# Reading an antibody interface with ThiS, residue by residue

A phenylalanine on a helical stretch is the landmark of this site on ThiS, a bacterial sulfur carrier protein. Around it lie a tyrosine, several isoleucines, and loops rich in asparagine and acidic residues.

Target sequence: MISITVNEKPIRIEKNTNVLQLLEKLQTPQNGIAVALNNTIITKDFWKYEILDENDSLLIIQATQGG

Starting antibody Fv: VH: EVQLVQSGAEVKKPGSSVKVSCKASGGSFSRYAISWVRQAPGQGLEWMGVILPIYDITNYAQKFQGRVTITADESTSTAYMELSSLRSEDTAVYYCARTQRGNLWTYFAYWGQGTLVTVSS VL: NFMLTQPHSVSESPGKTVTISCTRSSGLIGLASVQWYQQRPGSAPTTVIYENSKRFSGVPDRFSGSIDSSSNSASLTISGLKTEDEADYYCQSVSIFSASWVFGGGTKLTVL

Here is the predicted structure of the unmutated complex.
Amino acid sequence: MISITVNEKPIRIEKNTNVLQLLEKLQTPQNGIAVALNNTIITKDFWKYEILDENDSLLIIQATQGG
Amino acid sequence: EVQLVQSGAEVKKPGSSVKVSCKASGGSFSRYAISWVRQAPGQGLEWMGVILPIYDITNYAQKFQGRVTITADESTSTAYMELSSLRSEDTAVYYCARTQRGNLWTYFAYWGQGTLVTVSS
Amino acid sequence: NFMLTQPHSVSESPGKTVTISCTRSSGLIGLASVQWYQQRPGSAPTTVIYENSKRFSGVPDRFSGSIDSSSNSASLTISGLKTEDEADYYCQSVSIFSASWVFGGGTKLTVL
């Protein structure tokens, strides 16, 4: 298990979890969001390659809010 | 402590190829990106390409596409960079560099000592 | 792809403060992290600042990094300059769409 933050809230996840797997675990809709890992935006095509590590900071941003 | 140890200096003729090795010691190998960066005499750092061994994914700078091949051998914890069709302007110190984190888009925490490749006729 | 532009050289006296700029030619600087590396002659680069403003292990707190969105640039600031700070400094960022790393042209810091 490792500790990361998601939108500044700490969570514990299994080692070697990638961003796509995390979004699936959190049941986050994958459309209409942007994801930043440690101050870098990660495009959707790369979510499955980004392996999370201890103290990583993930920011999930809704692209459209109640139009 | 992670160390990156590169193969020794090489002198090559134009038109030939060079293959530089980068052996990682300490810790896990396959989940960390390894990049190759070169520096011609008196000039700045130039990124050449990257491998992420766990997924066997490579990406190369456009300038080197078609001439560079980056590989990794997980059993020996060694990355390789091969540059073909060498020209005199390929004379440079070649560095391998590795991330601290398992992310593709992080900083280079560890650098190899550099390998001088001299291309002369 | 994009370029990162740094001044070719900067100089300042011991004890003073110097700032080295790094301007991104296209795409927003704030969407990808910026790193700073120090290189002394004959040596491999070493990491000074990562993720815009975090100091690498063992780096003195007189080194700091920042981002300025209005000028689309990053800065490395070194206060209390020491002669040991003389080196070449490179900024680095990434192209988020192509998974490629880009270095600035480098800045030679002279401490006079």

All structures and outcomes described here are computational predictions, and none was checked in the laboratory. HC and LC mark the antibody's heavy and light chains, each numbered sequentially rather than by an antibody scheme. Every variant was made from, and compared with, the best design so far, called the incumbent.

In the starting model, the third HC loop reached from target Phe46 to Asp56, the second rested against target Tyr49 and Ile51, and the first touched target Asn16 and Asp53. The LC lay along the target loop from Asn38 to Thr43 and also met Phe46.

## 1. HC G102K

The replacement G102K, in the third HC loop, was predicted to be helpful. Glycine had only grazed target Ile51 and Asp53. Lysine packed against both, hydrogen-bonded to target Asn16, and bonded to Asp53 through its backbone. Its long stem and polar tip plausibly suited this mixed surface.

The neighbours adjusted too: HC Arg101 and Asn103 gained hydrogen bonds, while the losses included the salt bridge from HC Arg31 to target Asp53. This variant became the incumbent.

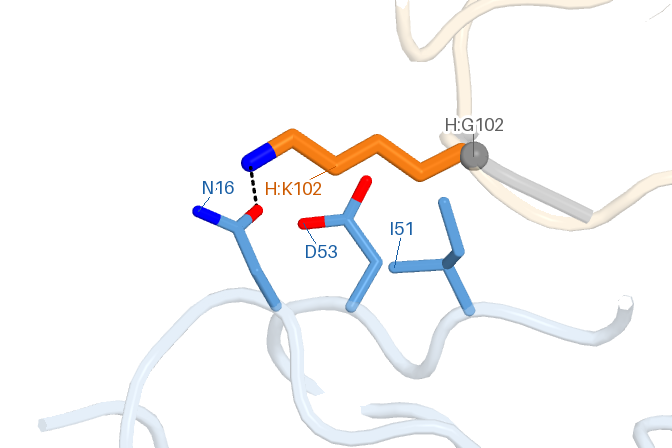
HC G102K is shown with the old residue in gray, the new side chain in orange, and target Asn16, Ile51 and Asp53 in blue. Only one of the repeated predictions is pictured each time, with dashes for its possible hydrogen bonds; only those that persist from model to model count as bonds in the text.

## 2. HC A109G

HC A109G was predicted to be very harmful. Alanine, near the end of the third loop, had no steady contact with ThiS, yet the glycine variant could not be placed on the target with confidence. Contacts do not explain this. Glycine allows more backbone freedom, so it may have loosened the base of the loop.

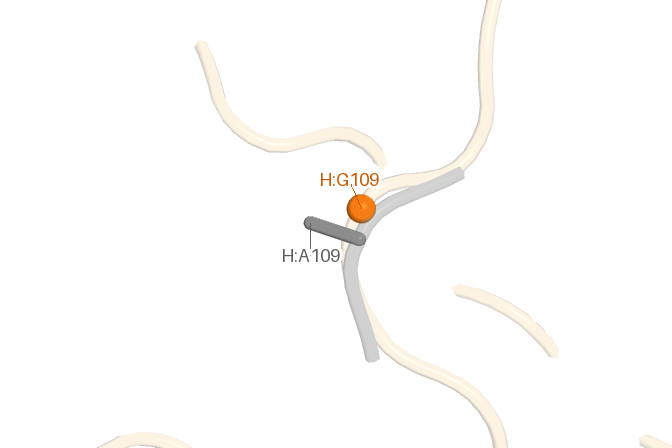
HC A109G is laid onto the incumbent's pose, with no target residue near enough to draw.

## 3. HC N103R

The prediction for HC N103R was strongly harmful. Asparagine had packed against target Leu37 and hydrogen-bonded to Asn38, Asp56 and the backbone of Ile51. With arginine, no reliable arrangement of the complex emerged. A compact amide can both donate and accept hydrogen bonds, and the much longer, charged arginine probably could not fit the same network.

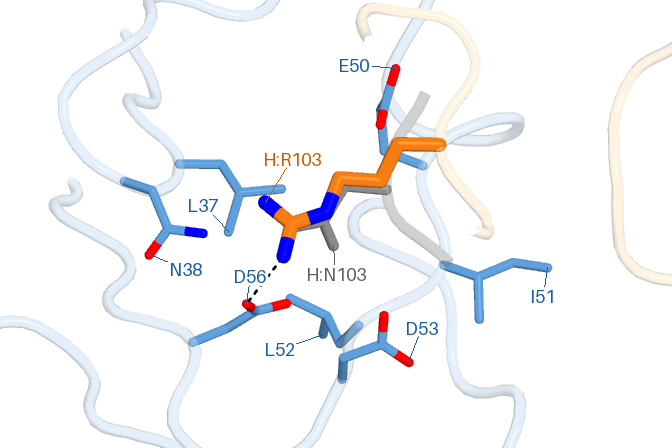
HC N103R appears among target residues including Leu37, Asn38, Ile51 and Asp56.

## 4. HC K102I

Exchanging the new lysine for isoleucine, HC K102I, was predicted to be very harmful. Lysine had engaged target Asn16, Ile51 and Asp53, whereas this variant's placement was too uncertain to read contacts from. Even glycine had supported a defined interface, so the likely problem went beyond lost contacts: a nonpolar side chain branching close to the backbone may have crowded the loop.

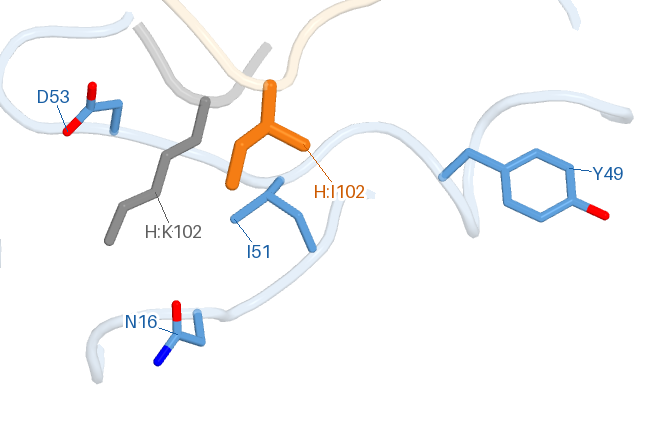
HC K102I is drawn beside target Asn16, Tyr49, Ile51 and Asp53.

## 5. HC R101Y

HC R101Y, also in the third loop, was predicted to do severe harm. Arginine had formed a salt bridge with target Asp56 and a hydrogen bond to the backbone of Glu54. The tyrosine variant yielded no trustworthy complex. A neutral, rigid ring was presumably a poor substitute for a flexible positive side chain at this acidic stretch.

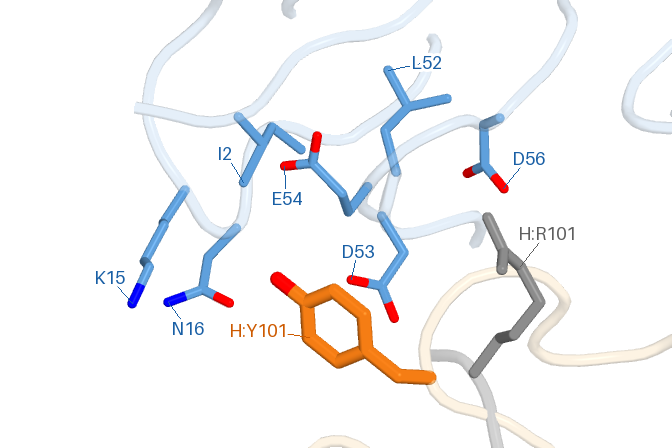
HC R101Y is overlaid on the incumbent's pose near target residues including Asp53, Glu54 and Asp56.

## 6. HC Y55F

A strongly harmful effect was predicted for HC Y55F, in the second loop. Tyrosine had rested against target Tyr49 and Ile51, and removing its hydroxyl left the antibody without a convincing position on ThiS. The incumbent showed no hydrogen bond from that hydroxyl to the target, so the contacts leave this result unexplained.

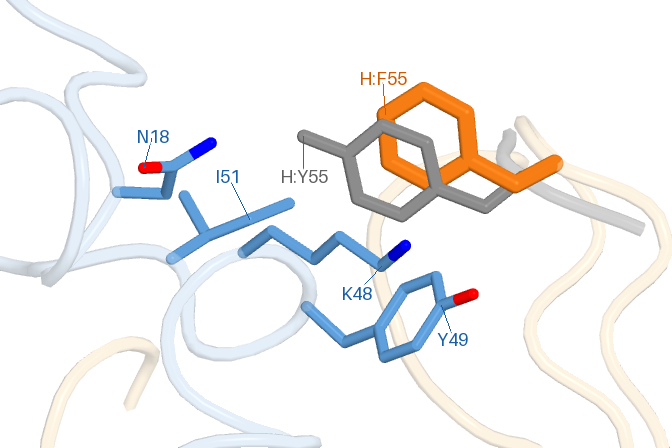
HC Y55F is laid onto the incumbent's pose beside target Asn18, Lys48, Tyr49 and Ile51.

## 7. HC W105F

HC W105F was predicted to be helpful. Tryptophan, in the third loop, had packed against target Ile42, Phe46 and Glu50. Phenylalanine kept the contacts with Ile42 and Phe46 and the hydrogen bond from its own backbone to Glu50, but gave up the packing and side-chain hydrogen bond with that glutamate. The smaller, wholly nonpolar ring may have sat more comfortably in this hydrophobic patch. It joined HC Lys102 in the incumbent.

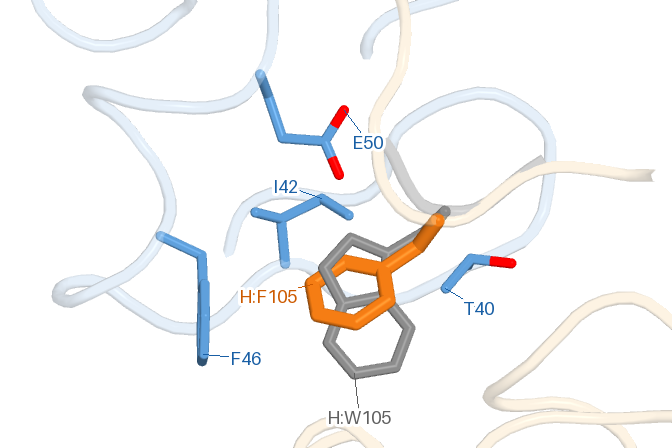
HC W105F is shown with target Thr40, Ile42, Phe46 and Glu50.

## 8. LC A32N

In the first LC loop, A32N was predicted to be harmful. Alanine had only brushed target Asn39 and Thr40. Asparagine brushed these and Ile41 without forming a hydrogen bond, while LC Phe97 lost its packing against target Thr43. A larger polar group with no partner may have nudged the LC while offering nothing in return.

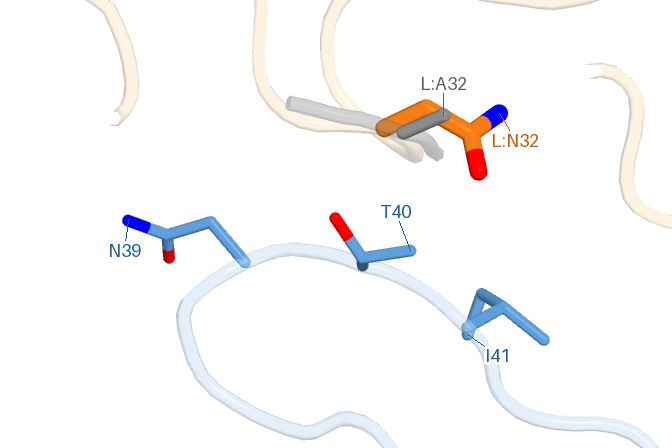
LC A32N appears next to target Asn39, Thr40 and Ile41.

## 9. LC-adjacent third loop: HC L104I

HC L104I came out as harmful in the prediction. Leucine had packed against target Phe46, whereas isoleucine lay against Tyr49 and Glu50. The backbone hydrogen bond to target Glu50 survived, but LC Phe97 again lost its contact with target Thr43. Moving the branch point toward the backbone apparently redirected the side chain to a less suitable spot.

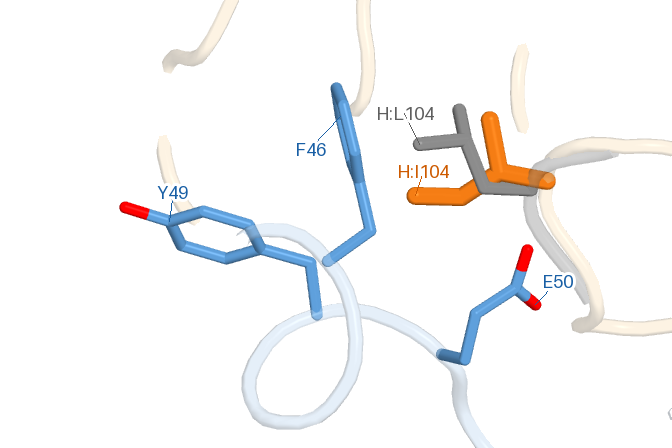
HC L104I is drawn with target Phe46, Tyr49 and Glu50.

## 10. HC Y55W

HC Y55W was predicted to be harmless, with no clear gain. Tryptophan kept the contact with target Tyr49 but lost Ile51. Elsewhere, HC Phe105 gained packing against target Thr40, as did LC Ile96 against target Thr43, and these changes may have balanced out. Tyrosine and tryptophan both carry a polar group that phenylalanine lacks, which could matter here, although the contacts did not establish it. The incumbent kept tyrosine.

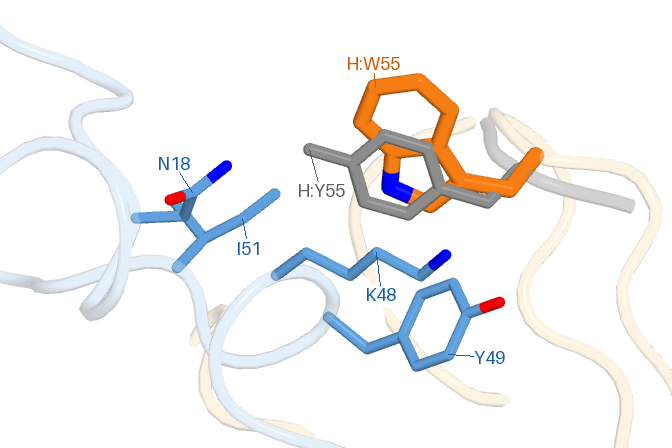
HC Y55W is shown near target Asn18, Lys48, Tyr49 and Ile51.

## 11. HC N103M

The replacement HC N103M was predicted to be very harmful. Methionine packed against target Leu37 and Asn38 and preserved the backbone-to-backbone bond with Ile51. However, asparagine's side-chain hydrogen bonds to target Asn38, Asp56 and the Ile51 backbone vanished, and HC Arg101 lost its bond to target Glu54. Together with the arginine result, this suggested that the position needed a short polar group, for which packing could not substitute.

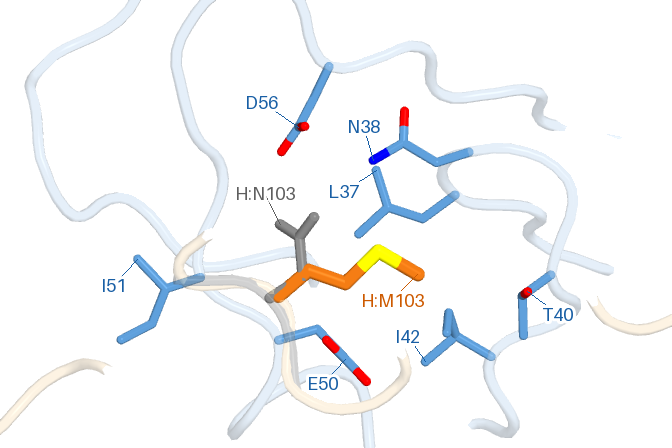
HC N103M sits among target residues including Leu37, Asn38, Ile51 and Asp56.

## 12. HC R101K

HC R101K was predicted to be harmless, leaving the design about level with the incumbent. Lysine retained the salt bridge to target Asp56 but not the hydrogen bond to the Glu54 backbone. Set beside the tyrosine result, this implied that positive charge mattered more than that bond. Arginine stayed.

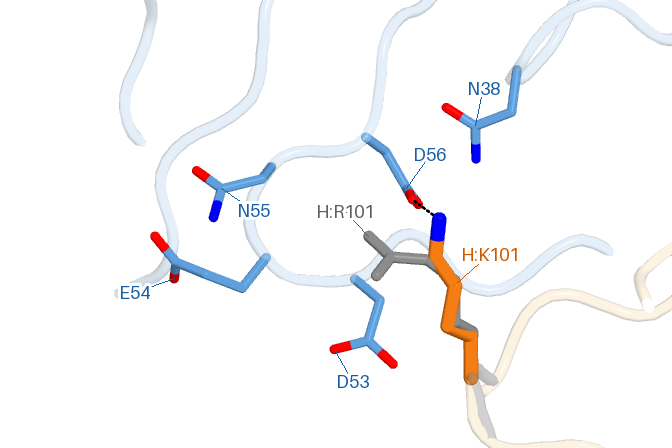
HC R101K is drawn with target Asn38, Asp53, Glu54, Asn55 and Asp56.

## 13. LC S33W

For LC S33W, the predicted effect was severely harmful. Serine had held the first LC loop close to ThiS, pairing backbones with target Asn39 and hydrogen-bonding to Thr40. Tryptophan merely packed against target Asn38. LC Leu31 also lost its backbone bond and packing with target Ile41, and HC Phe105 lost target Ile42. The bulky ring probably wedged apart backbones that needed a close approach.

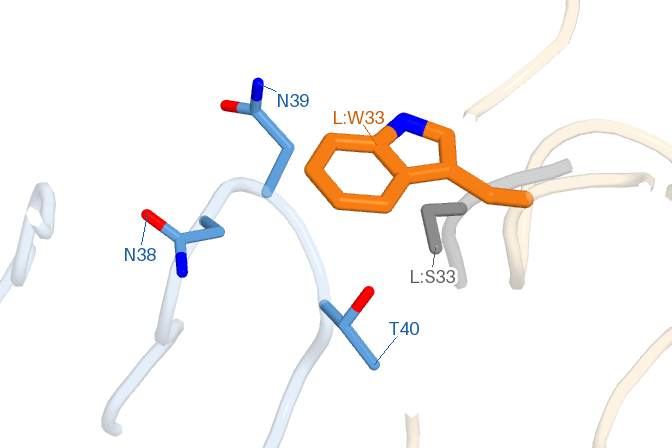
LC S33W appears beside target Asn38, Asn39 and Thr40.

## 14. HC I57F

HC I57F, in the second loop, was predicted to be helpful. Isoleucine had touched only target Tyr49, while phenylalanine reached Phe46 as well, its broad ring plausibly suiting this aromatic face of the helix. HC Tyr55 gained a hydrogen bond to target Asn18, and the LC Ile96 backbone gained one to target Thr43. HC Lys102 came close to target Lys15, a possible repulsion that did not cancel the benefit. This variant became the incumbent.

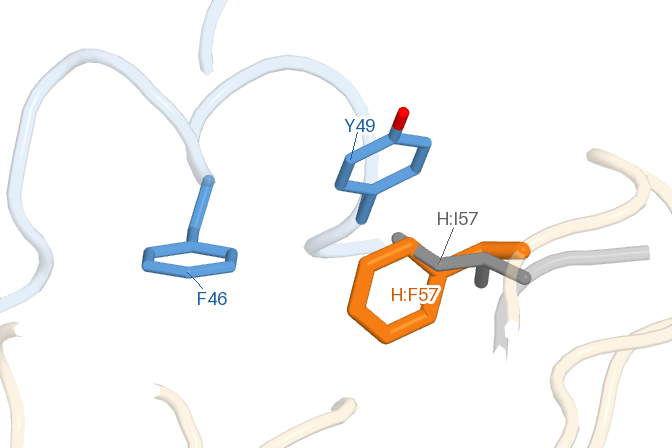
HC I57F is shown against target Phe46 and Tyr49.

## 15. HC R101K

Repeated on the new incumbent, HC R101K was again predicted to be harmless but no improvement. The salt bridge to target Asp56 persisted and the bond to the Glu54 backbone disappeared, as did the bond between LC Ile96 and target Thr43. Charge again seemed the main requirement, and arginine was retained.

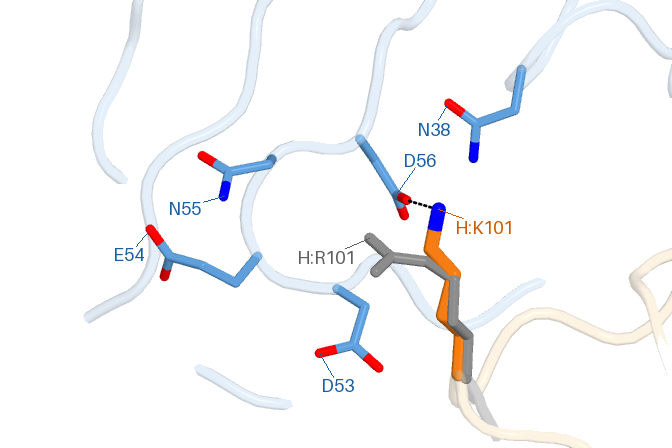
HC R101K appears near target Asn38 and the stretch from Asp53 to Asp56.

## The best design and what ThiS asks of a binder

The best design carried HC I57F+G102K+W105F and was predicted to be far better than the start, with a confidently modelled interface.

Final sequence: VH: EVQLVQSGAEVKKPGSSVKVSCKASGGSFSRYAISWVRQAPGQGLEWMGVILPIYDFTNYAQKFQGRVTITADESTSTAYMELSSLRSEDTAVYYCARTQRKNLFTYFAYWGQGTLVTVSS VL: NFMLTQPHSVSESPGKTVTISCTRSSGLIGLASVQWYQQRPGSAPTTVIYENSKRFSGVPDRFSGSIDSSSNSASLTISGLKTEDEADYYCQSVSIFSASWVFGGGTKLTVL

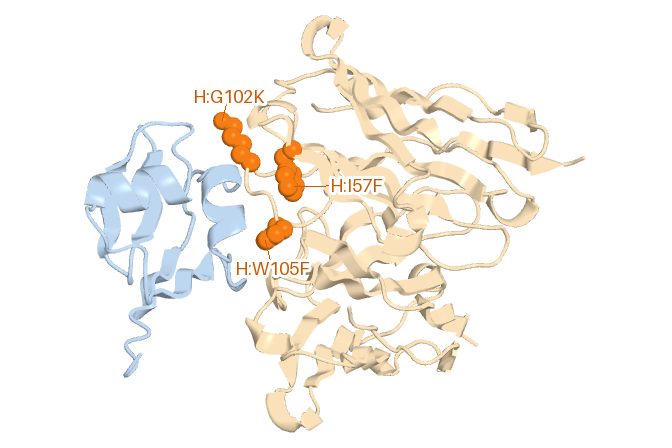
The whole final complex shows ThiS in pale blue, the antibody in pale orange, and the side chains that differ from the start as orange spheres.

The predictions favored well-fitted nonpolar side chains around target Ile42, Phe46 and Tyr49, with phenylalanine at both HC 57 and HC 105. They preferred leucine to isoleucine at HC 104, although only its backbone bond remained in the final model. HC 55 accepted tyrosine or tryptophan, but not phenylalanine.

Along the target's polar loops, they favored a positive charge at HC 101 facing Asp56, lysine at HC 102 reaching Asn16 and Asp53, and asparagine at HC 103 linking Asn38, Ile51 and Asp56. Small residues, LC Ala32 and Ser33, suited the close backbone approach to target Asn39 through Ile41.

The predictions argued against added bulk in that LC loop, isoleucine at HC 102, long side chains at HC 103, and glycine at HC 109, a position that mattered without any steady contact with the target.